The site on this XRE family transcriptional regulator from Adlercreutzia poses a problem of mixed chemistry. Small and branched nonpolar side chains lie on its helices close to acidic ones, and the adjoining loops offer backbone groups for hydrogen bonding. A binder has to cover the nonpolar surface without leaving polar groups buried and unpaired. Nothing here is measured: every structure and every effect is a computed prediction.

Target sequence: MPRIGETGEFYRPVIDDAVLAYTAVHRINMDDFARDVMGMAPGTFSAKRRGLREFSLGETAKLARITGFSLDEAVCLGDGGAA

Starting binder, a 94-residue minibinder: MKKKEIEKELKEFKKLKEEFKKLFKEYKRVAKETGAPEIVENAMRRFKRIKEMAKSGSLKKIKRAKAMLKALMKRLKFFIKAYKEKKEEEEEKQ

Predicted structure:
């Protein structure tokens, strides 16, 4: 039975928008955000942003706290955004 | 009875759309100042999808489109606020 990562996939673009906004405001690049803010190898973070790997629940909660998105709002926007 | 509730919900959605358009003008300005044009394109894409959902005529979908638009507006407001706070912080250090 194939594994479905629908929650991560359908709201992942909302997370990505929040990360892009954070890095723009704080004038850091994505590799620096991955290493210094998330404590994650840039390649790993890139794979997760692209949807090749999923963010864990803990990673998602950390992203929400740091970048100021609400998980409820991310689910709301992502649920209507599937293409 | 259903038609009347649908008309009420659409009127409220239209008000939110006008508020969004004003907010989006500020969002675009701030995004250009921070060098992040992709977040503008993403927000507009989401807004267009929200509008299409509201056009369905379904009461359930109109209410959902309202909730989605409120959520999108909160995200735009958060970004604008974060930018203004960072800018104020930088000016205090000069």
């Amino acid at each position: 039975m194939p594994r479905i990562g629908e929650t991560g996939e359908f709201y992942r673009p909302v997370i990505d928008d929040a990360v892009l906004a954070y890095t723009a405001v704080h004038r850091i690049n994505m590799d620096d955000f991955a290493r210094d803010v998330m404590g994650m190898a840039p390649g790993t973070f890139s794979a997760k942003r692209r949807g090749l790997r999923e963010f864990s629940l803990g990673e998602t909660a950390k992203l929400a706290r740091i970048t100021g998105f609400s998980l409820d709002e991310a689910v709301c926007l992502g649920d209507g955004g599937a293409a | 009875m259903k038609k009347k509730e649908i008309e009420k919900e659409l009127k409220e959605f239209k008000k939110l759309k006008e508020e969004f358009k004003k907010l989006f003008k500020e969002y675009k300005r701030v995004a250009k100042e921070t060098g992040a044009p992709e977040i503008v394109e993403n927000a507009m894409r989401r807004f267009k999808r929200i509008k299409e959902m509201a056009k369905s005529g379904s009461l359930k979908k109109i209410k959902r489109a309202k909730a989605m638009l409120k959520a999108l507006m909160k995200r735009l407001k958060f970004f604008i606020k974060a930018y203004k706070e960072k800018k104020e912080e930088e000016e205090e250090k000069q």

In the starting model, binder helix 2 lies against target D17 and L20, while helix 3 runs from target D79 past E73 to V25 and R27. Each trial mutates the template, meaning the best binder so far, and is compared with it.

Trial 1 makes E38→V + R46→E + A82→V, and the predicted verdict on binding is much worse. In the template, binder E38 rests on target L20, and binder A82 grazes target V25. Binder R46 forms a salt bridge with target D17, touches V14 and hydrogen-bonds to the P13 backbone. The variant has no reliable pose. Charge reversal beside D17 is a plausible cause, but this trial cannot separate the three mutations.

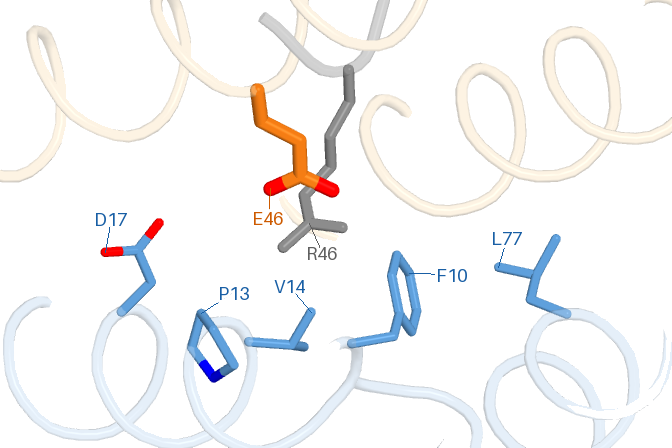
R46→E near target P13, V14 and D17, with the old side chain in gray, the new one in orange and target residues in blue. Here and below, any dashes link polar atoms that lie close in one sampled model; a bond that most other predictions lack is treated as absent in the text.

In trial 2, the E38→Q variant is predicted to bind about as strongly as the template. This helix 2 position loses its charge and its steady contact with target L20, while binder R75 picks up target F69. The glutamate appears to contribute little, and the template is unchanged.

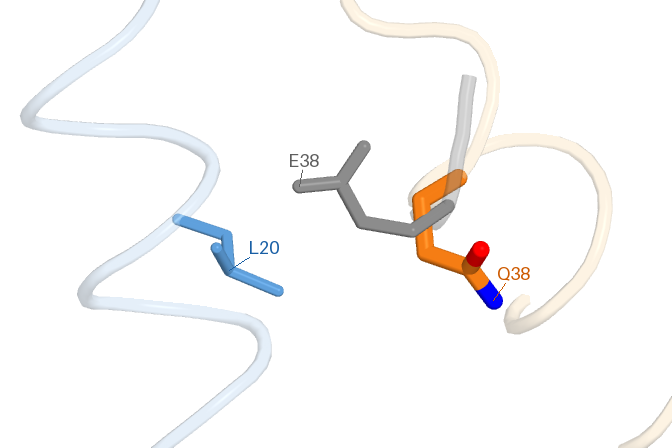
E38→Q beside target L20.

Trial 3 examines R75→I, which is predicted to diminish binding. Binder R75, on helix 3, lies against target V14 and A18. Isoleucine might seem suited to these nonpolar partners, yet the variant cannot be placed with confidence. The long, flexible arginine may reach surface that a shorter, branched residue cannot.

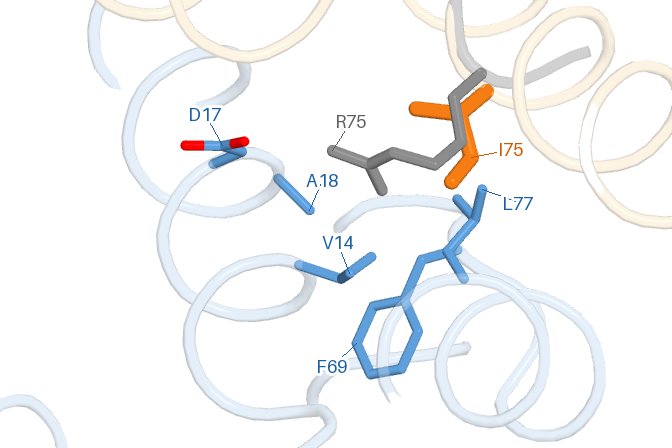
R75→I among target V14, D17, A18 and F69.

In trial 4, the modelled grip of the R75→V variant loosens. Valine is shorter still, and no dependable pose remains to replace the contacts with target V14 and A18. Both mutations remove length as well as a positive charge near target D17, so either property could be what matters.

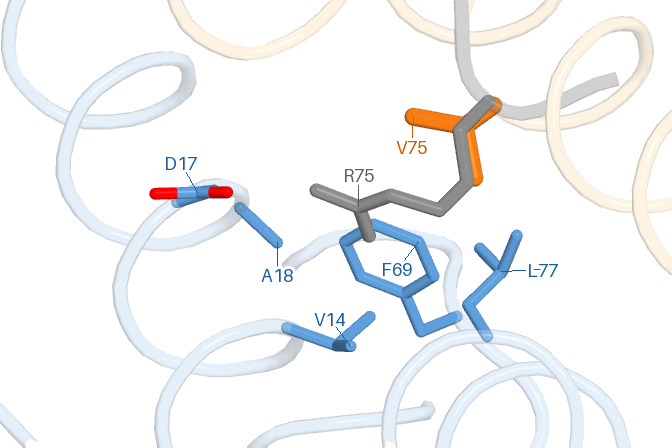
R75→V among target V14, D17, A18 and F69.

With I39→Y in trial 5, the computed verdict is weaker binding. Binder I39, on helix 2, makes an aliphatic contact with target L20, and the tyrosine variant has no well-defined placement. A long aromatic side chain may be too bulky for the space between these helices.

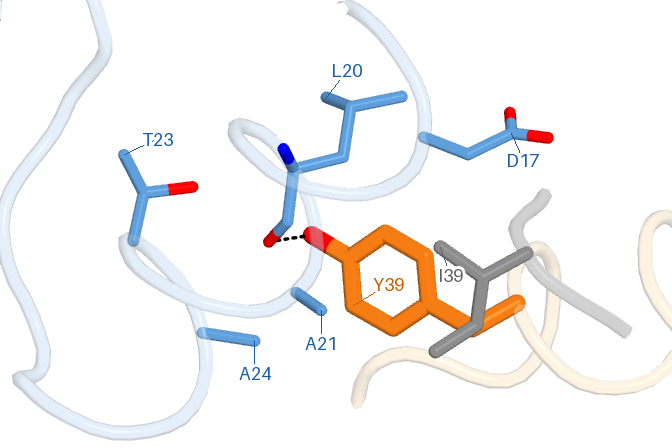
I39→Y near target D17, L20, A21 and A24.

In trial 6, the A36→W + E38→W + R46→Q variant is expected to bind far less strongly. Two large rings replace binder A36, a loop residue that skims target A24, and binder E38, which touches target L20. Glutamine also removes the charge that pairs with target D17. With no credible pose, crowding cannot be distinguished from loss of the salt bridge.

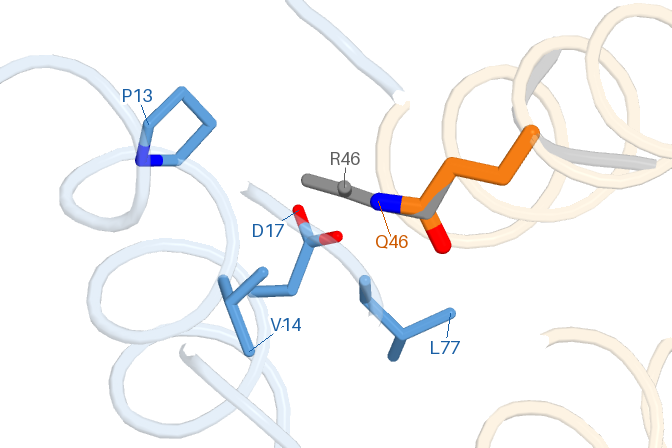
R46→Q near target P13, V14, D17 and L77, with the variant overlaid on the template's pose.

Trial 7 tests K74→I, and predicted binding falls sharply. Binder K74, on helix 3, both lies along target E73 and forms a salt bridge with it. Isoleucine offers nonpolar surface but no partner for the carboxylate, and the variant finds no reliable pose. The size of the loss suggests that this ion pair anchors the helix.

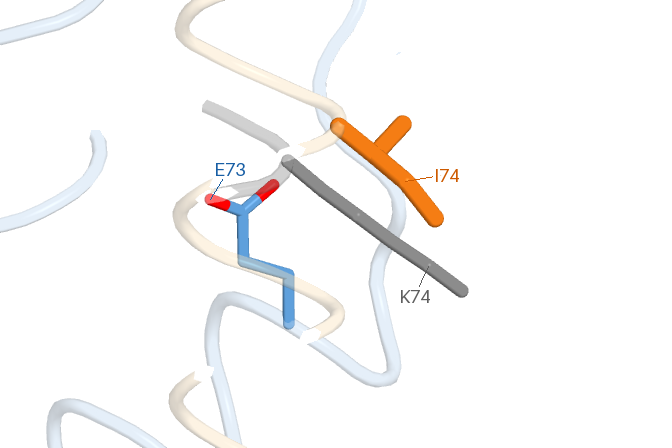
K74→I beside target E73.

In trial 8, the grip of the R46→E variant is expected to loosen greatly. The arginine's contacts with target P13, V14 and D17 give way to an uncertain pose. Glutamate cannot donate the backbone hydrogen bond and probably repels D17. This mutation alone is enough to produce a predicted loss like that of trial 1.

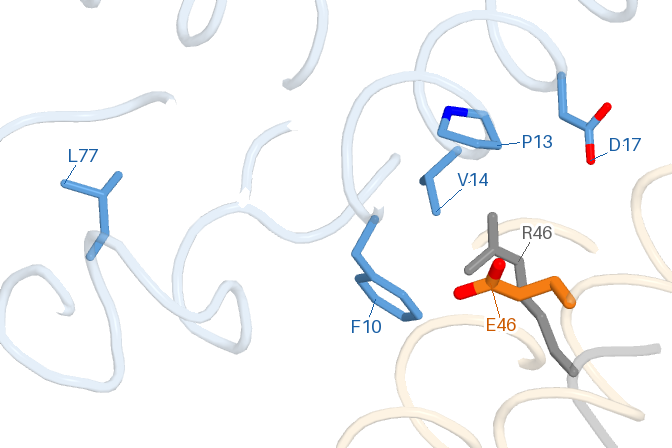
R46→E near target F10, P13, V14, D17 and L77.

For E38→L + A67→W + L72→I in trial 9, the predicted verdict is steady. Binder L38 keeps the contact with target L20. On helix 3, W67 and I72 settle against target C76 and L77, respectively, which their predecessors only brush, and binder R75 gains target F69. The added nonpolar contact brings no net benefit, for reasons the contacts do not reveal, and the mutations are not kept.

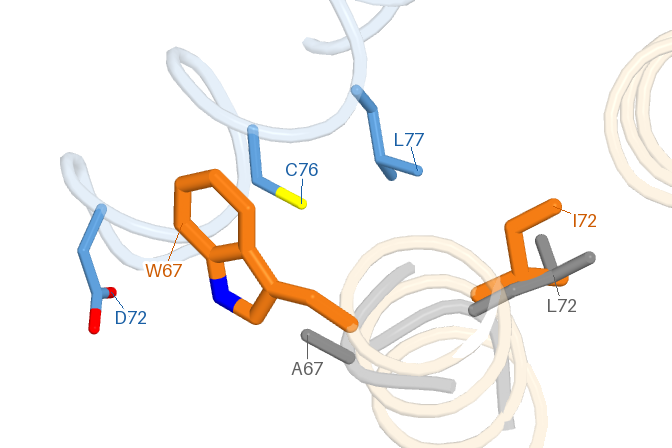
A67→W + L72→I near target D72, C76 and L77.

In trial 10, the I39→R + K74→I + K86→G variant is predicted to bind much more weakly. It puts a charge where binder I39 meets target L20, removes the ion pair with target E73 and deletes the side chain resting on target V25. No trustworthy pose results. Since K74→I causes a large loss alone, little can be inferred about the other two mutations.

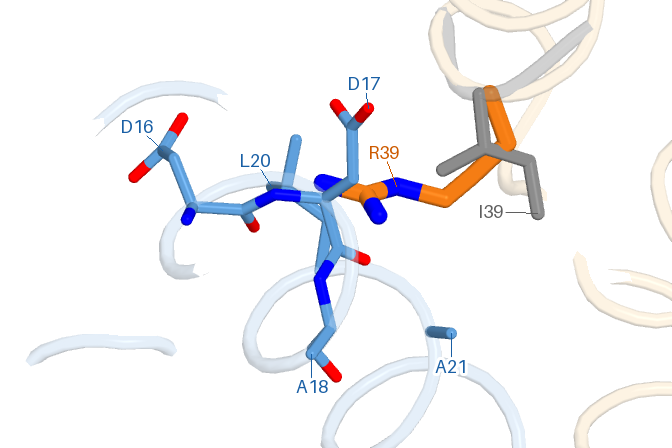
I39→R near target D17, L20 and A21, with the variant overlaid on the template's pose.

Trial 11 examines T34→V + M68→Q + A82→M, and predicted binding is enhanced. On helix 1, binder V34 keeps the threonine's contact with target A24 and adds V25. On helix 3, M82 reaches target Y22 and V25, where alanine only grazes V25. Binder Q68 gives up the methionine's contact with target G80 but stays against C76 and hydrogen-bonds to its backbone. Fuller nonpolar coverage and the new hydrogen bond may both help, although no mutation is isolated. This variant becomes the template.

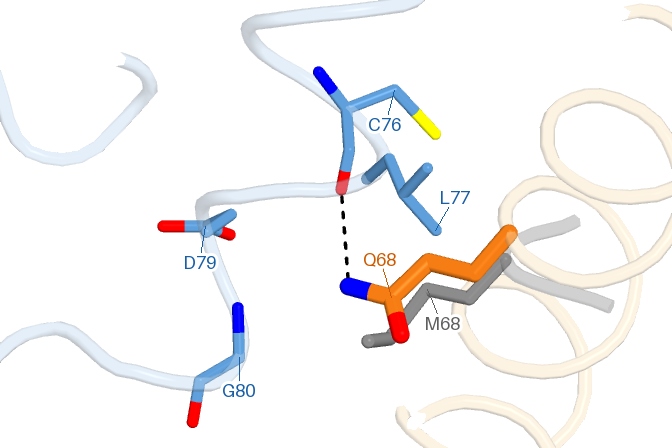
M68→Q near target C76, L77, D79 and G80.

In trial 12, the modelled grip of the F78→W variant neither tightens nor loosens. Binder F78, on helix 3, lies over target T67 and G68. Tryptophan keeps the G68 contact and hydrogen-bonds to the T67 backbone, a gain that may be offset by its bulk. The template keeps phenylalanine.

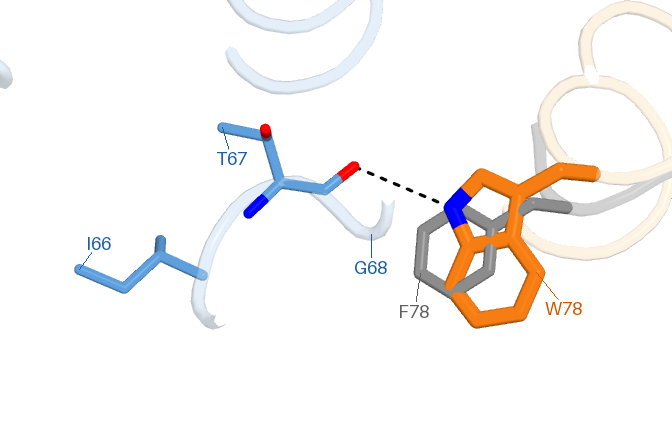
F78→W near target I66, T67 and G68.

With Q68→D + L72→M + F78→L in trial 13, the computed verdict is far weaker binding. Aspartate cannot donate the hydrogen bond that binder Q68 gives to the target C76 backbone, and it brings a negative charge near target D79. The other mutations alter a marginal contact with target L77 and remove the ring over target T67 and G68. The pose is unresolved, so the loss cannot be assigned to any one of them.

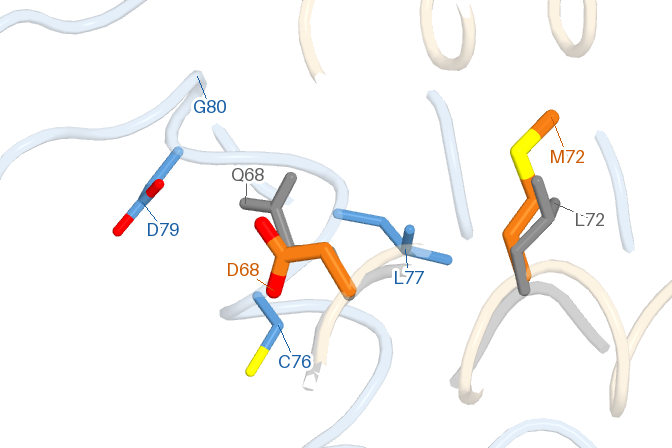
Q68→D + L72→M near target C76, L77, D79 and G80.

In trial 14, the R46→Q variant is predicted to bind less strongly. Binder R46 pairs with target D17 in this template, whereas glutamine only brushes target D17 and E73. Binder R75 takes over the salt bridge to D17, apparently without making up the loss. The drop is smaller than with glutamate in the earlier template, consistent with a neutral residue avoiding repulsion.

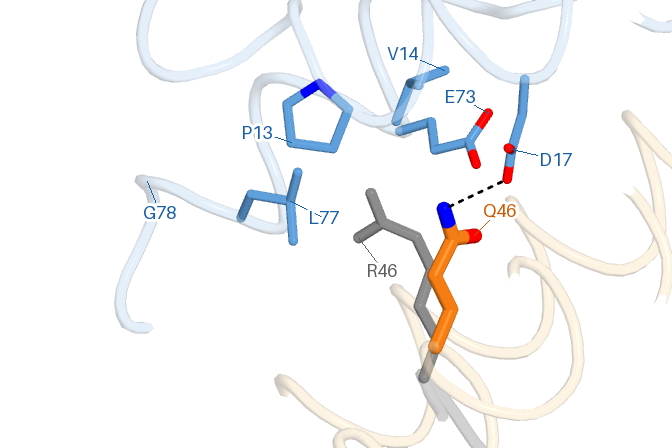
R46→Q near target V14, D17, E73 and L77.

Trial 15 tests F79→V, and modelled binding improves. On helix 3, the phenylalanine touches target A21 and V25, while valine touches only A21 and binder Y83 takes up V25. Binder R46 loses its salt bridge with target D17, and binder A71 loses its contact with target E73. These shifts suggest that the smaller side chain lets the binder sit differently and fit better overall. The mutation enters the template.

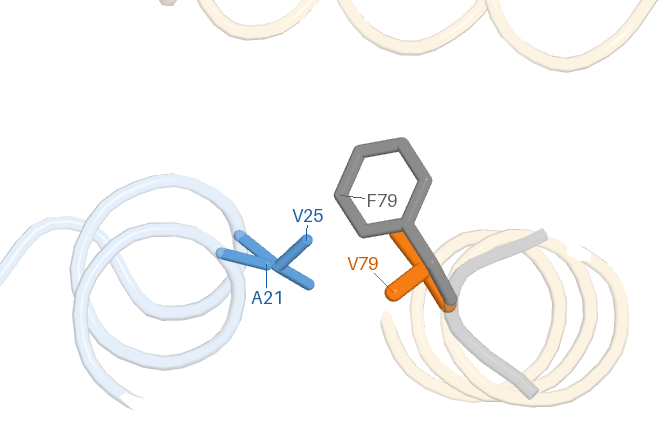
F79→V beside target A21 and V25.

In trial 16, the grip of the R46→I variant is predicted to hold level. Binder R46 now lies against target L77 and hydrogen-bonds to its backbone, while isoleucine makes only a glancing contact there. Binder R49 supplies a hydrogen bond to that backbone instead, and binder A71 gains L77 as binder Q68 and L72 lose it. The arginine appears replaceable once it no longer pairs with target D17, though the template retains it.

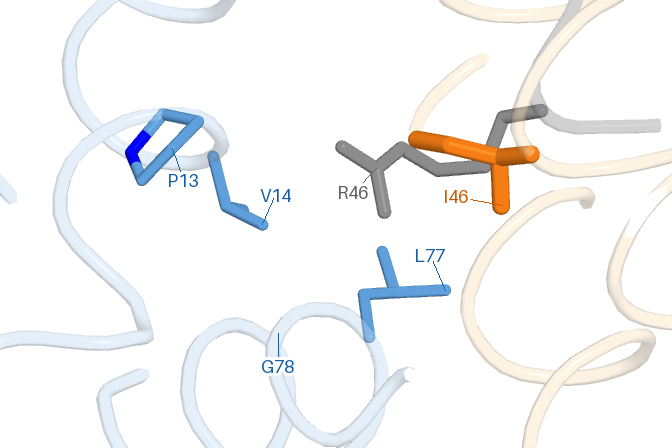
R46→I near target P13, V14, L77 and G78.

For F78→N in trial 17, the predicted verdict is stronger binding. The ring's packing over target T67 and G68 is exchanged for a hydrogen bond to the G68 backbone, and binder Y83 loses its contact with target V25. Tryptophan also bonds to the backbone here without a gain, so the benefit may lie in a compact polar group meeting the loop at G68. This variant becomes the template.

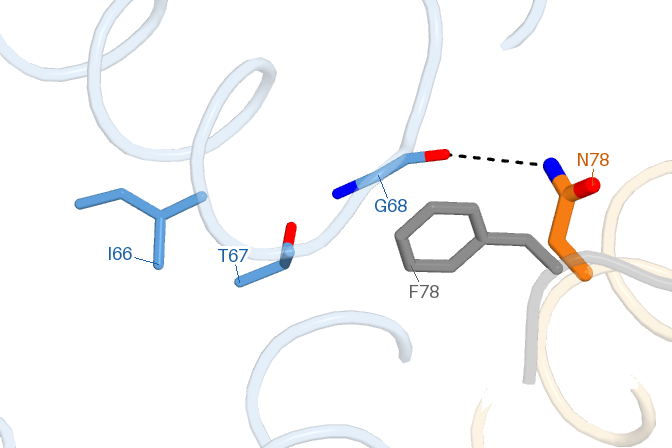
F78→N near target I66, T67 and G68.

In trial 18, the R64→L variant is expected to bind about as strongly as the template. Binder R64, on helix 3, forms a salt bridge with target D79, whereas leucine merely skims target D79 and G81. This pair involves a loop near the end of the target chain, where mobility and water may limit its value. The mutation is not adopted.

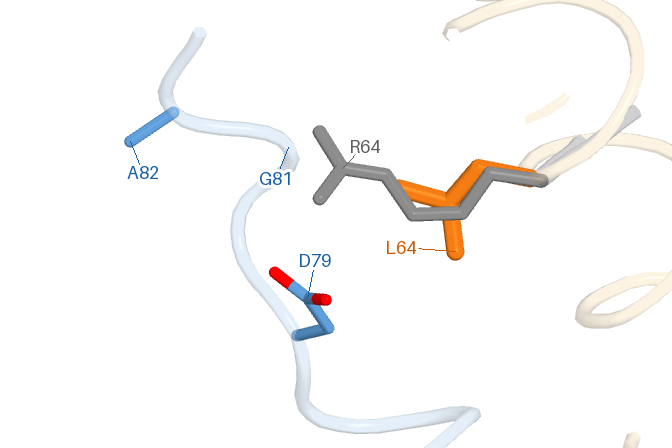
R64→L near target D79, G81 and A82.

Trial 19 examines K86→Q, and predicted binding is essentially unaffected. Binder K86, late in helix 3, rests on target V25 and H26. Glutamine keeps V25 and hydrogen-bonds to H26, while binder Y83 regains V25. Either long polar side chain seems adequate here, and the template keeps lysine.

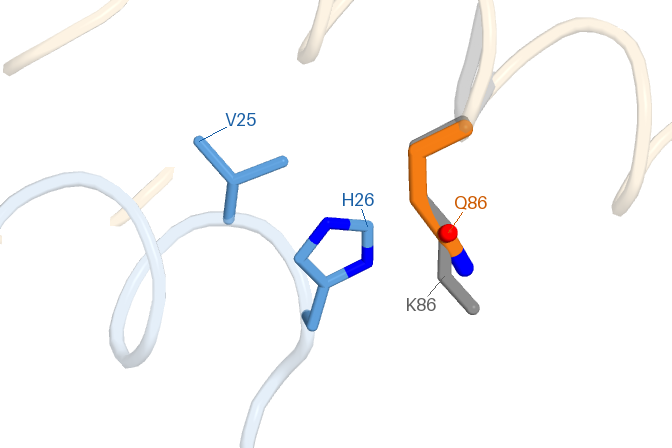
K86→Q beside target V25 and H26.

The best design overall is the template from trial 17, carrying T34→V + M68→Q + F78→N + F79→V + A82→M. It is predicted to bind far better than the starting binder, and its interface is modelled with confidence.

Final binder sequence: MKKKEIEKELKEFKKLKEEFKKLFKEYKRVAKEVGAPEIVENAMRRFKRIKEMAKSGSLKKIKRAKAQLKALMKRLKNVIKMYKEKKEEEEEKQ

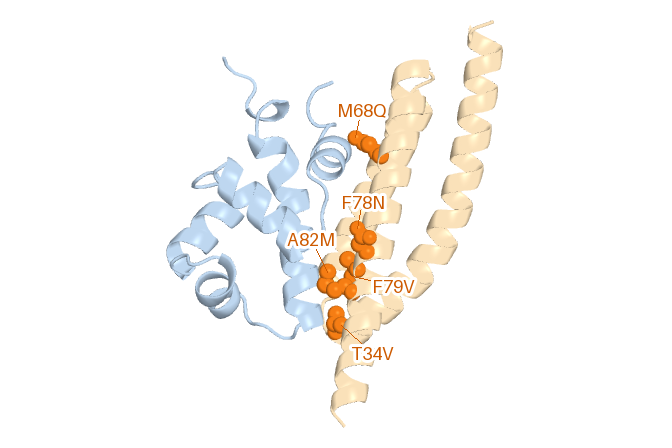
The final complex, with the target in pale blue, the binder in pale orange and side chains that differ from the start as orange spheres.

The predictions favor a binder that covers the target's nonpolar face from L20 to V25 with moderately sized side chains. Binder I39 meets target L20 and A21, and a small valine at 79 meets A21. Binder V34 and M82 cover target A24, V25 and Y22, although their benefit is seen only together with Q68. Near exposed target backbone, the models favor neutral amides, with binder N78 bonding to G68 and Q68 to C76 and D79. Binder N42 likewise hydrogen-bonds to target D17, though it is never varied.

Among the charged positions, the predictions favor keeping binder K74 opposite target E73 and the long R75 over target A18 and F69. Binder R46 appears to matter while it pairs with target D17, whereas positions 38, 64 and 86 tolerate some change. The predictions disfavor an acid at 46, a bulky aromatic at 39 or 79, and short branched residues in place of K74 or R75.